An aspartate at the end of a helix lay in the middle of the binding site, where the antibody's CDR-H3 loop met it with both backbone and side chains. The target was an HMA domain-containing protein from Candidatus Magasanikbacteria, and the binder was an antibody Fv. All structures and binding effects described here were computed, not measured.

Target sequence: MFTKQFRITNIECHSCVGLSTDVLKDLPGVTDVQIDQKTGAASLTSEHEIPWADIHKALEEVGKTSEEIANT

Starting design: VH: EVQLVESGGGLVQPGGSLRLSCAASGYTFGWYYIHWVRQAPGKGLEWVGYNEPRYDITNYNEKFKGRFTISSDKSKNTAYLQMNSLRAEDTAVYYCSRGYLSVGFFYWGQGTLVTVSS VL: DIQMTQSPSSLSASVGDRVTITCRASQAISDRLAWYQQKPGKAPKLLIYSASNLRTGVPSRFSGSGSGTDFTLTISSLQPEDFATYYCQEAYSLPFTFGQGTKVEIK

Here is the predicted structure of the unmutated complex.
């Protein structure tokens, strides 16, 4: 299992969390998505490592801006 | 930019076969669903099925299961719709679309016409 | 299968009019409803996803509302380029189904 951490920078309401969760769960192999509504901090768990570019693009398509949290 | 281009449509006799292609560009092909949607002349839209290229998972509208096969070739960034045992009622414009399962179909090709007649 | 019923099947309206199109699902689909615009000879174009979210680049005169079984597409001030057929589509369960379409003609 792979975990990617990032921030959604324009989360404004609870429905924004739901929309972002839905589009990310539609990416192949995603098993869990967690989004903190207050901070926009997010994590995605998947069976295979999903490139940041594809996570960012999926969010962008539903009007969400995001930034990758650097590797640690 | 995301682009989808269908090809392979044409005139075919009842009982015949035809393979449609959907050439994709401008994104990472394997991370997104490709849907096939058709529209008979003067009629509405009908979902045929999808391919998920990463895991090669397909799902069909039950109406077409057994006659149509959806597949993809990641090395060519291309999705395919193989249609067998064609009937007159299969006459339609066939679209491919890149979309999600819960949100909608964001990108569409121009469509390719399949005509099934004697 | 989910049946999607649009109303009206066609309408005529003048530039500047407020236009409302409805879509009803045969079972509850939450907010998983998309609206498409299709002009003659062209592919459908996504306008609204998840019932009320306007796709980037779609004019703000388009709006969507509803949840459960009853959904509405509204054009607040009809423009000449809005002359098209509009489809709703449920994104809730396979097979995905579309409404039969609503043709909007400018009077």
């Amino acid at each position: 299992m792979f975990t990617k951490q990032f921030r959604i920078t324009n989360i404004e309401c609870h429905s924004c969390v739901g929309l972002s969760t839905d589009v990310l769960k539609d990416l192949p192999g995603v098993t869990d998505v967690q989004i903190d509504q207050k901070t926009g901090a997010a994590s995605l768990t998947s069976e295979h490592e999903i490139p940041w570019a594809d996570i960012h693009k999926a969010l962008e398509e539903v009007g969400k801006t995001s930034e990758e949290i650097a590797n640690t | 930019e995301v682009q989808l281009v269908e090809s392979g449509g044409g005139l075919v006799q009842p009982g015949g076969s035809l393979r449609l292609s959907c050439a994709a560009s401008g994104y990472t092909f394997g991370w997104y669903y490709i849907h096939w949607v058709r529209q008979a002349p003067g009629k509405g839209l009908e979902w045929v099925g999808y391919n998920e290229p990463r895991y090669d998972i397909t799902n069909y509208n039950e109406k077409f299961k057994g006659r149509f096969t959806i597949s993809s070739d990641k090395s060519k960034n291309t999705a395919y719709l193989q249609m067998n045992s064609l009937r007159a009622e299969d006459t339609a414009v066939y679209y491919c679309s890149r979309g999600y399962l819960s949100v909608g179909f964001f990108y569409w090709g121009q469509g390719t016409l399949v005509t099934v007649s004697s | 299968d989910i049946q999607m019923t649009q109303s009206p099947s066609s309408l005529s309206a003048s530039v500047g009019d407020r236009v409302t199109i409805t879509c009803r699902a045969s079972q509850a689909i939450s907010d998983r409803l998309a609206w498409y615009q299709q002009k003659p000879g062209k592919a459908p174009k996504l306008l609204i996803y998840s019932a009320s979210n306007l796709r980037t680049g779609v004019p703000s005169r388009f709006s969507g509302s509803g949840s459960g079984t009853d959904f509405t597409l509204t054009i607040s001030s009809l423009q000449p380029e809005d002359f098209a057929t509009y489809y709703c589509q449920e994104a809730y369960s396979l097979p995905f189904t579309f409404g039969q379409g609503t043709k909007v003609e400018i009077k």

HC and LC mark the antibody's heavy and light chains, each numbered sequentially. The central aspartate, target D26, shared a helical face with the acids D22, D54 and E61 and the nonpolar L19, V23, A58 and V62. Nearby target loops presented P28, G29, E47 and H48. Each round began from the best design so far, called the parent sequence.

Round 1 tested HC G30R+Y55D+Y100F+F106Q. HC G30 had grazed target P28, while HC Y55 lay against target P28, G29 and H48, hydrogen-bonding to the histidine. HC Y100 had covered target V23 and D26 and hydrogen-bonded to E61, which HC F106 also touched. Predicted binding went down. No reliable pose emerged, so the cause was unclear, although replacing two contacting rings with polar groups may have cost packing.

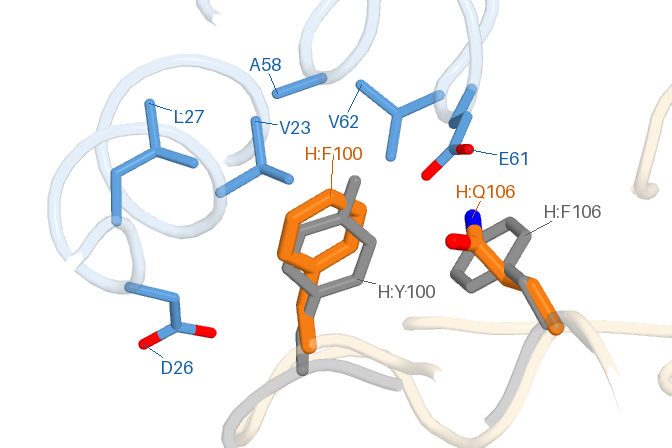
HC Y100F+F106Q is laid onto the parent's pose beside target V23, D26, A58 and E61, with old side chains gray, new ones orange and target residues blue. The close-ups each come from a single predicted structure, whose polar contacts are dashed; the text follows the consensus of the predictions, so the two can differ.

Round 2 tested HC R54P+L101V. The CDR-H2 arginine had rested on target H48, and the CDR-H3 leucine's backbone had hydrogen-bonded to target D26. Relative to the parent sequence, the pair seemed to leave modelled complex formation unaffected and was not kept. Proline met target P28 instead, while valine preserved the hydrogen bond, as suits a contact made by the backbone.

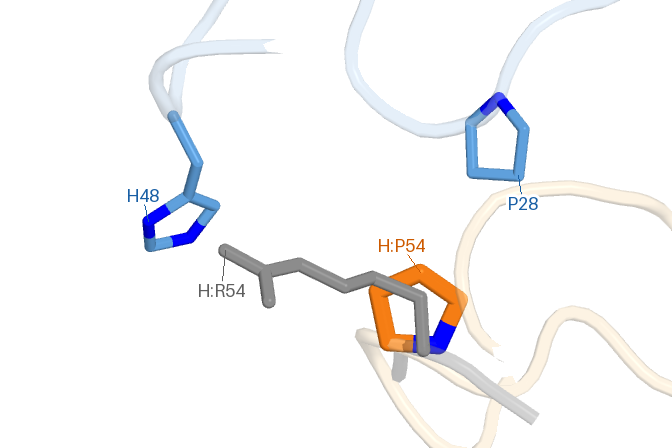
HC R54P is shown with target P28 and H48.

Round 3 made HC G30S in CDR-H1, where glycine had only brushed target P28. The predicted interaction was neither stronger nor weaker, and the parent sequence stood. Serine hardly reached the proline either, suggesting a peripheral position.

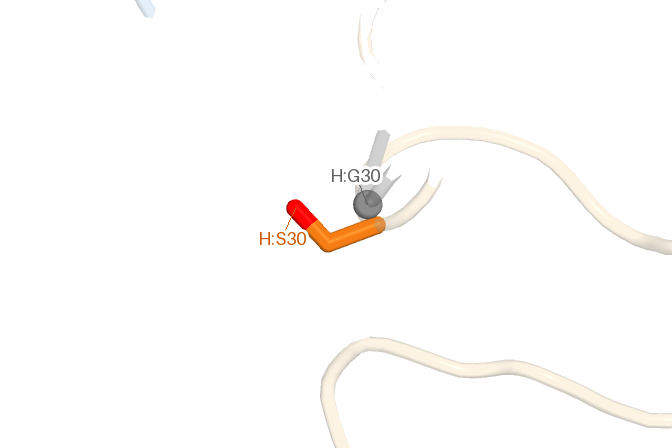
HC G30S is shown with no target residue close enough to draw.

Round 4 combined HC E52T+R54Y in CDR-H2, whose old side chains had touched target P28 and H48, respectively. With these edits, binding was expected to improve, and both entered the parent sequence. Threonine made no lasting contact, while tyrosine lay against target H48. HC Y33 gained packing on target P28, and HC Y55 a hydrogen bond to target E47. A ring may suit the histidine, and removing a carboxylate may suit an acidic target, but neither edit was tested alone.

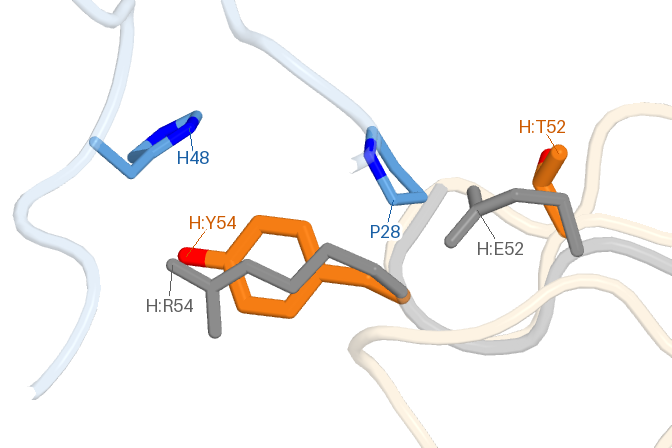
HC E52T+R54Y is shown with target P28 and H48.

Round 5 tested LC Y49L+S50D. The framework tyrosine had contacted target L19 and V62 and hydrogen-bonded to the V62 backbone, while the CDR-L2 serine skimmed L19. The pair made predicted binding no different and was set aside. Leucine kept both nonpolar contacts without the hydrogen bond. The aspartate and LC N53 met target L19, but the new charge sat near target D22, so gains and losses may have cancelled.

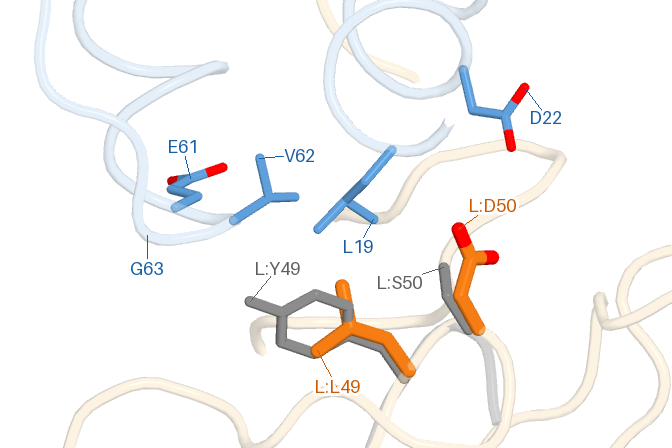
LC Y49L+S50D is shown with target L19, D22 and V62.

Round 6 made HC Y33K in CDR-H1. The tyrosine had leaned on target P28 and hydrogen-bonded to the backbone of target D26. The model reported greatly improved binding, and the edit was carried forward. Lysine kept that bond, packed along D26 and formed a salt bridge with it. Charge pairing probably drove the gain, although neighbors also shifted: HC W31 and Y54 reached target P28, while HC Y55 let go of target H48.

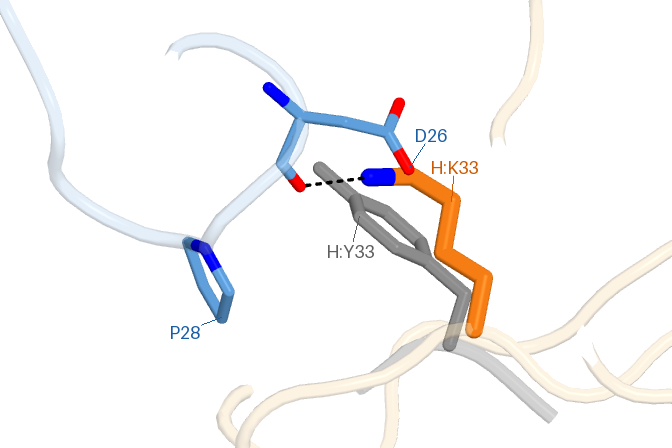
HC Y33K is shown with target D26 and P28.

Round 7 made HC W31L in the same loop. Tryptophan had spread across target P28, H48, I50, P51 and D54, hydrogen-bonding to the last. Predicted binding stayed put, as did the parent sequence. Leucine touched only target D54, so the large ring's many contacts apparently added little net benefit.

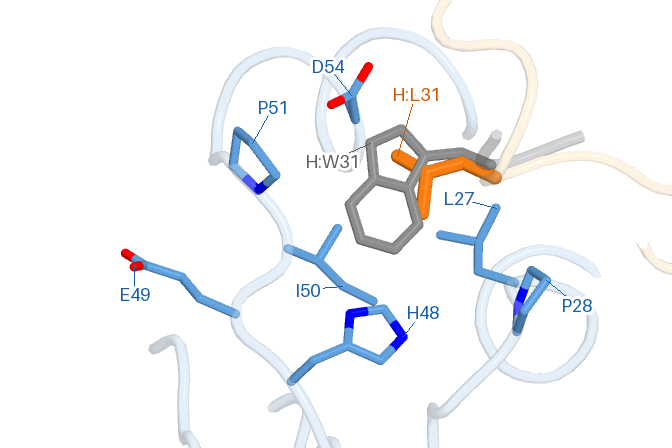
HC W31L is shown with target P28, H48, I50, P51 and D54.

Round 8 tested HC Y55E+G99L+S102T+F106S. HC Y55 had rested on target P28 and hydrogen-bonded to the G29 backbone. In CDR-H3, G99 and S102 had grazed target D26 and D22, respectively, and HC F106 had covered target V62. The set seemed to strongly disfavor modelled complex formation and was dropped. The model could not place this variant reliably. Lost rings, added negative charge or crowding at the glycine could each have contributed.

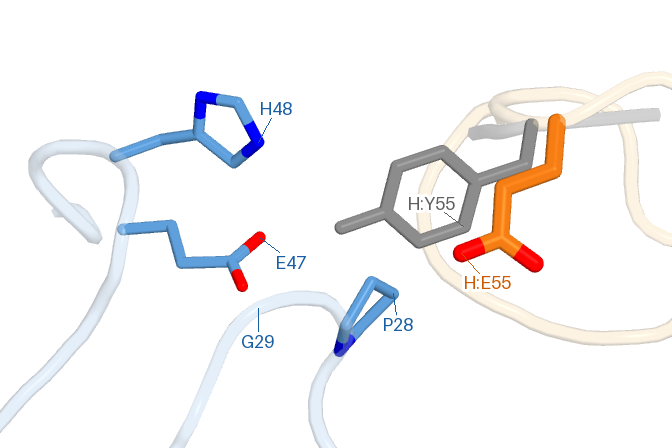
HC Y55E is shown with target P28, G29, E47 and H48.

Round 9 tested HC G30A+T52V+Y54F+G99R. The glycines had lightly touched target P28 and D26, respectively. HC T52 and Y54 both lay on target P28 in this parent, with the tyrosine also packing against and hydrogen-bonding to target H48. Relative to the parent sequence, the edits made the predicted interaction far weaker and were discarded. There was no trustworthy pose to inspect. This round and the previous one both replaced HC G99, hinting that the loop needed glycine there without proving it.

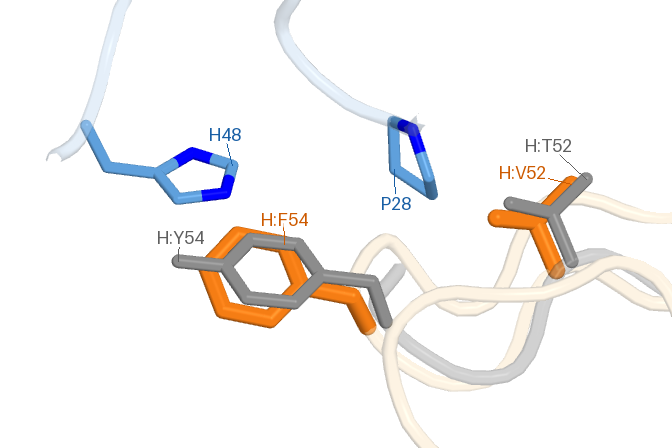
HC T52V+Y54F is shown with target P28 and H48.

Round 10 paired HC W31L+Y100F. The tryptophan still spanned its patch from target P28 to D54, and the tyrosine contacted target V23, D26, A58 and E61, hydrogen-bonding to E61. With both edits, binding was predicted to improve, giving a new parent sequence. Leucine touched target P28 and D54, and phenylalanine kept the tyrosine's packing without its hydrogen bond. Since HC W31L alone had been neutral, the gain probably came from HC Y100F or from the combination. A partly buried hydroxyl can cost more in lost hydration than its bond repays.

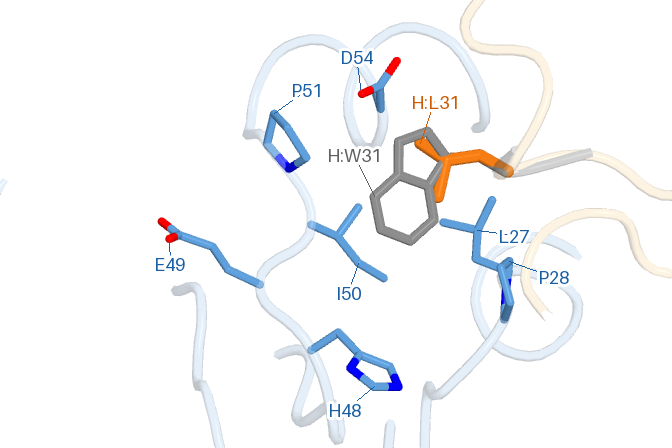
HC W31L is shown among target P28, H48, I50, P51 and D54.

Round 11 made HC S102R, where serine had touched and hydrogen-bonded to target D22. The edit made computed binding no different and was not adopted. Arginine lay against D22 without forming a salt bridge, and HC T28 lost its hydrogen bond to target D54. Merely placing a positive charge near an acid was evidently not enough.

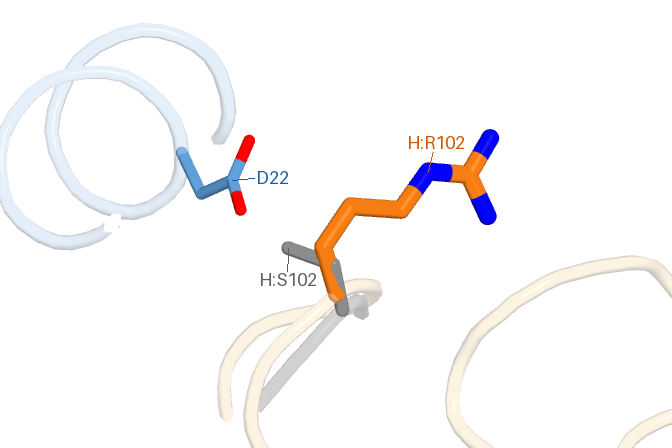
HC S102R is shown with target D22.

Round 12 made HC Y55L, replacing a tyrosine that rested on target P28 and hydrogen-bonded to the G29 backbone. The model reported impaired binding, so tyrosine stayed. Leucine still met the proline but could not supply the bond, suggesting that nonpolar bulk alone fell short here.

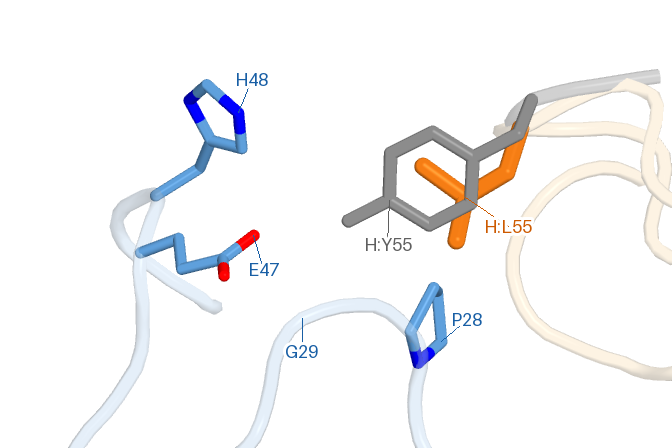
HC Y55L is shown with target P28, G29, E47 and H48.

Round 13 made HC F100L, where the ring had contacted target V23, D26, A58 and E61. Predicted binding went down, and phenylalanine remained. Leucine reached only target D26, and HC F106 lost contact with target V62. A broad, flat ring was probably needed to bridge the two helices.

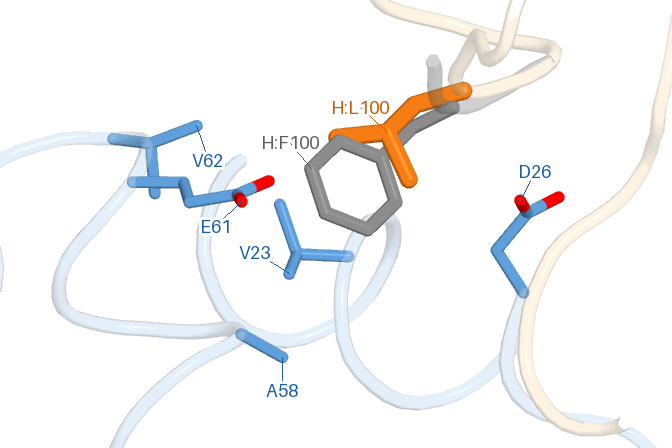
HC F100L is shown with target V23, D26, A58, E61 and V62.

Round 14 combined HC Y54T + LC Y49V. The HC tyrosine had covered target P28 and H48, hydrogen-bonding to H48, and the LC tyrosine had covered target L19 and V62, hydrogen-bonding to the V62 backbone. Relative to the parent sequence, the pair seemed to strongly disfavor modelled complex formation and was rejected. Threonine retained only target P28 and valine only target L19, while HC T28 lost its bond to target D54. Both replacements were plausibly too short, though their shares of the loss could not be separated.

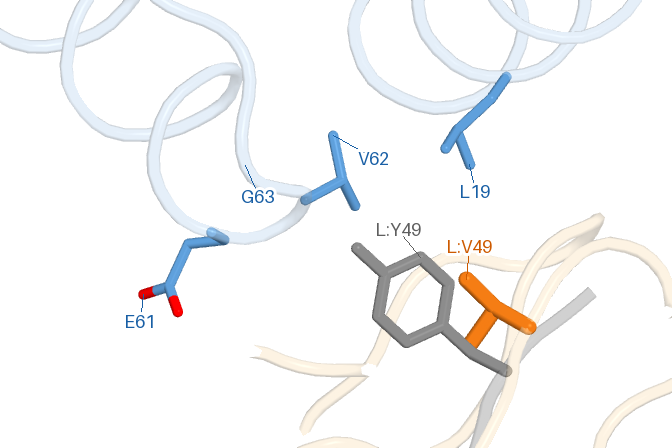
LC Y49V is shown with target L19, E61, V62 and G63.

Round 15 tested HC G30E+S102R+F105L + LC F96L. The glycine had brushed target P28, and the serine had hydrogen-bonded to target D22. Neither phenylalanine, in CDR-H3 or CDR-L3, had made steady target contact. The edits made the predicted interaction stronger and were kept. Glutamate scarcely reached target P28, arginine lay on target D22, and neither leucine engaged the target steadily. HC Y55 gained packing on target G29, while HC L101 lost packing on target D26. These contacts did not explain the gain.

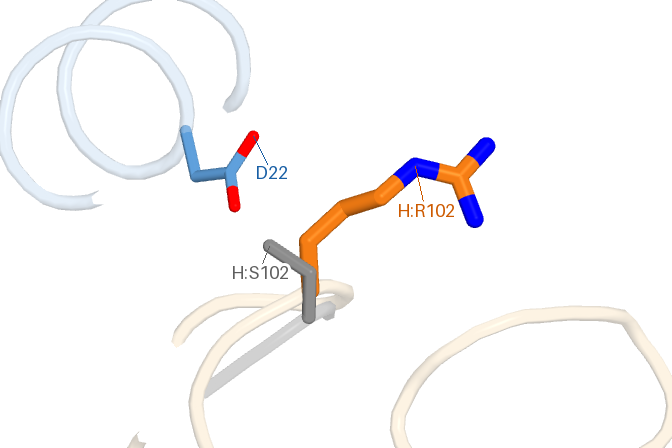
HC S102R is shown beside target D22.

That variant was the best overall, with predicted binding far better than the starting design's and a confidently modelled interface. It carried HC G30E+W31L+Y33K+E52T+R54Y+Y100F+S102R+F105L + LC F96L.

Final design: VH: EVQLVESGGGLVQPGGSLRLSCAASGYTFELYKIHWVRQAPGKGLEWVGYNTPYYDITNYNEKFKGRFTISSDKSKNTAYLQMNSLRAEDTAVYYCSRGFLRVGLFYWGQGTLVTVSS VL: DIQMTQSPSSLSASVGDRVTITCRASQAISDRLAWYQQKPGKAPKLLIYSASNLRTGVPSRFSGSGSGTDFTLTISSLQPEDFATYYCQEAYSLPLTFGQGTKVEIK

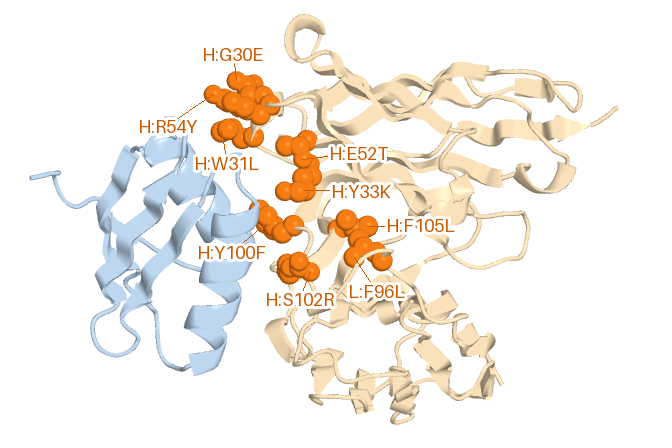
The whole final complex is shown with the target pale blue, the binder pale orange and side chains that differ from the start as orange spheres.

The predictions favored a binder that paired the target's acids with well-placed bases and covered the nonpolar patches between them. The clearest preference was lysine at HC 33, against target D26. Salt bridges from HC R98 to target E61 and from LC R32 to target D22 appeared in both the starting and final designs, though neither residue was varied.

Rings supplied much of the remaining modelled interface: phenylalanine at HC 100 between target V23 and A58, and tyrosines at HC 54 and 55 around target P28, where they could also hydrogen-bond to the loops. LC 49 seemed to need enough reach for both target L19 and V62, whereas leucine sufficed at HC 31. The predictions argued against leucine at HC 55 or 100. More tentatively, because those edits came in groups, they also disfavored acids at HC 55, short side chains at HC 54 and LC 49 together, polar replacements for HC F106, and bulk in place of HC G99.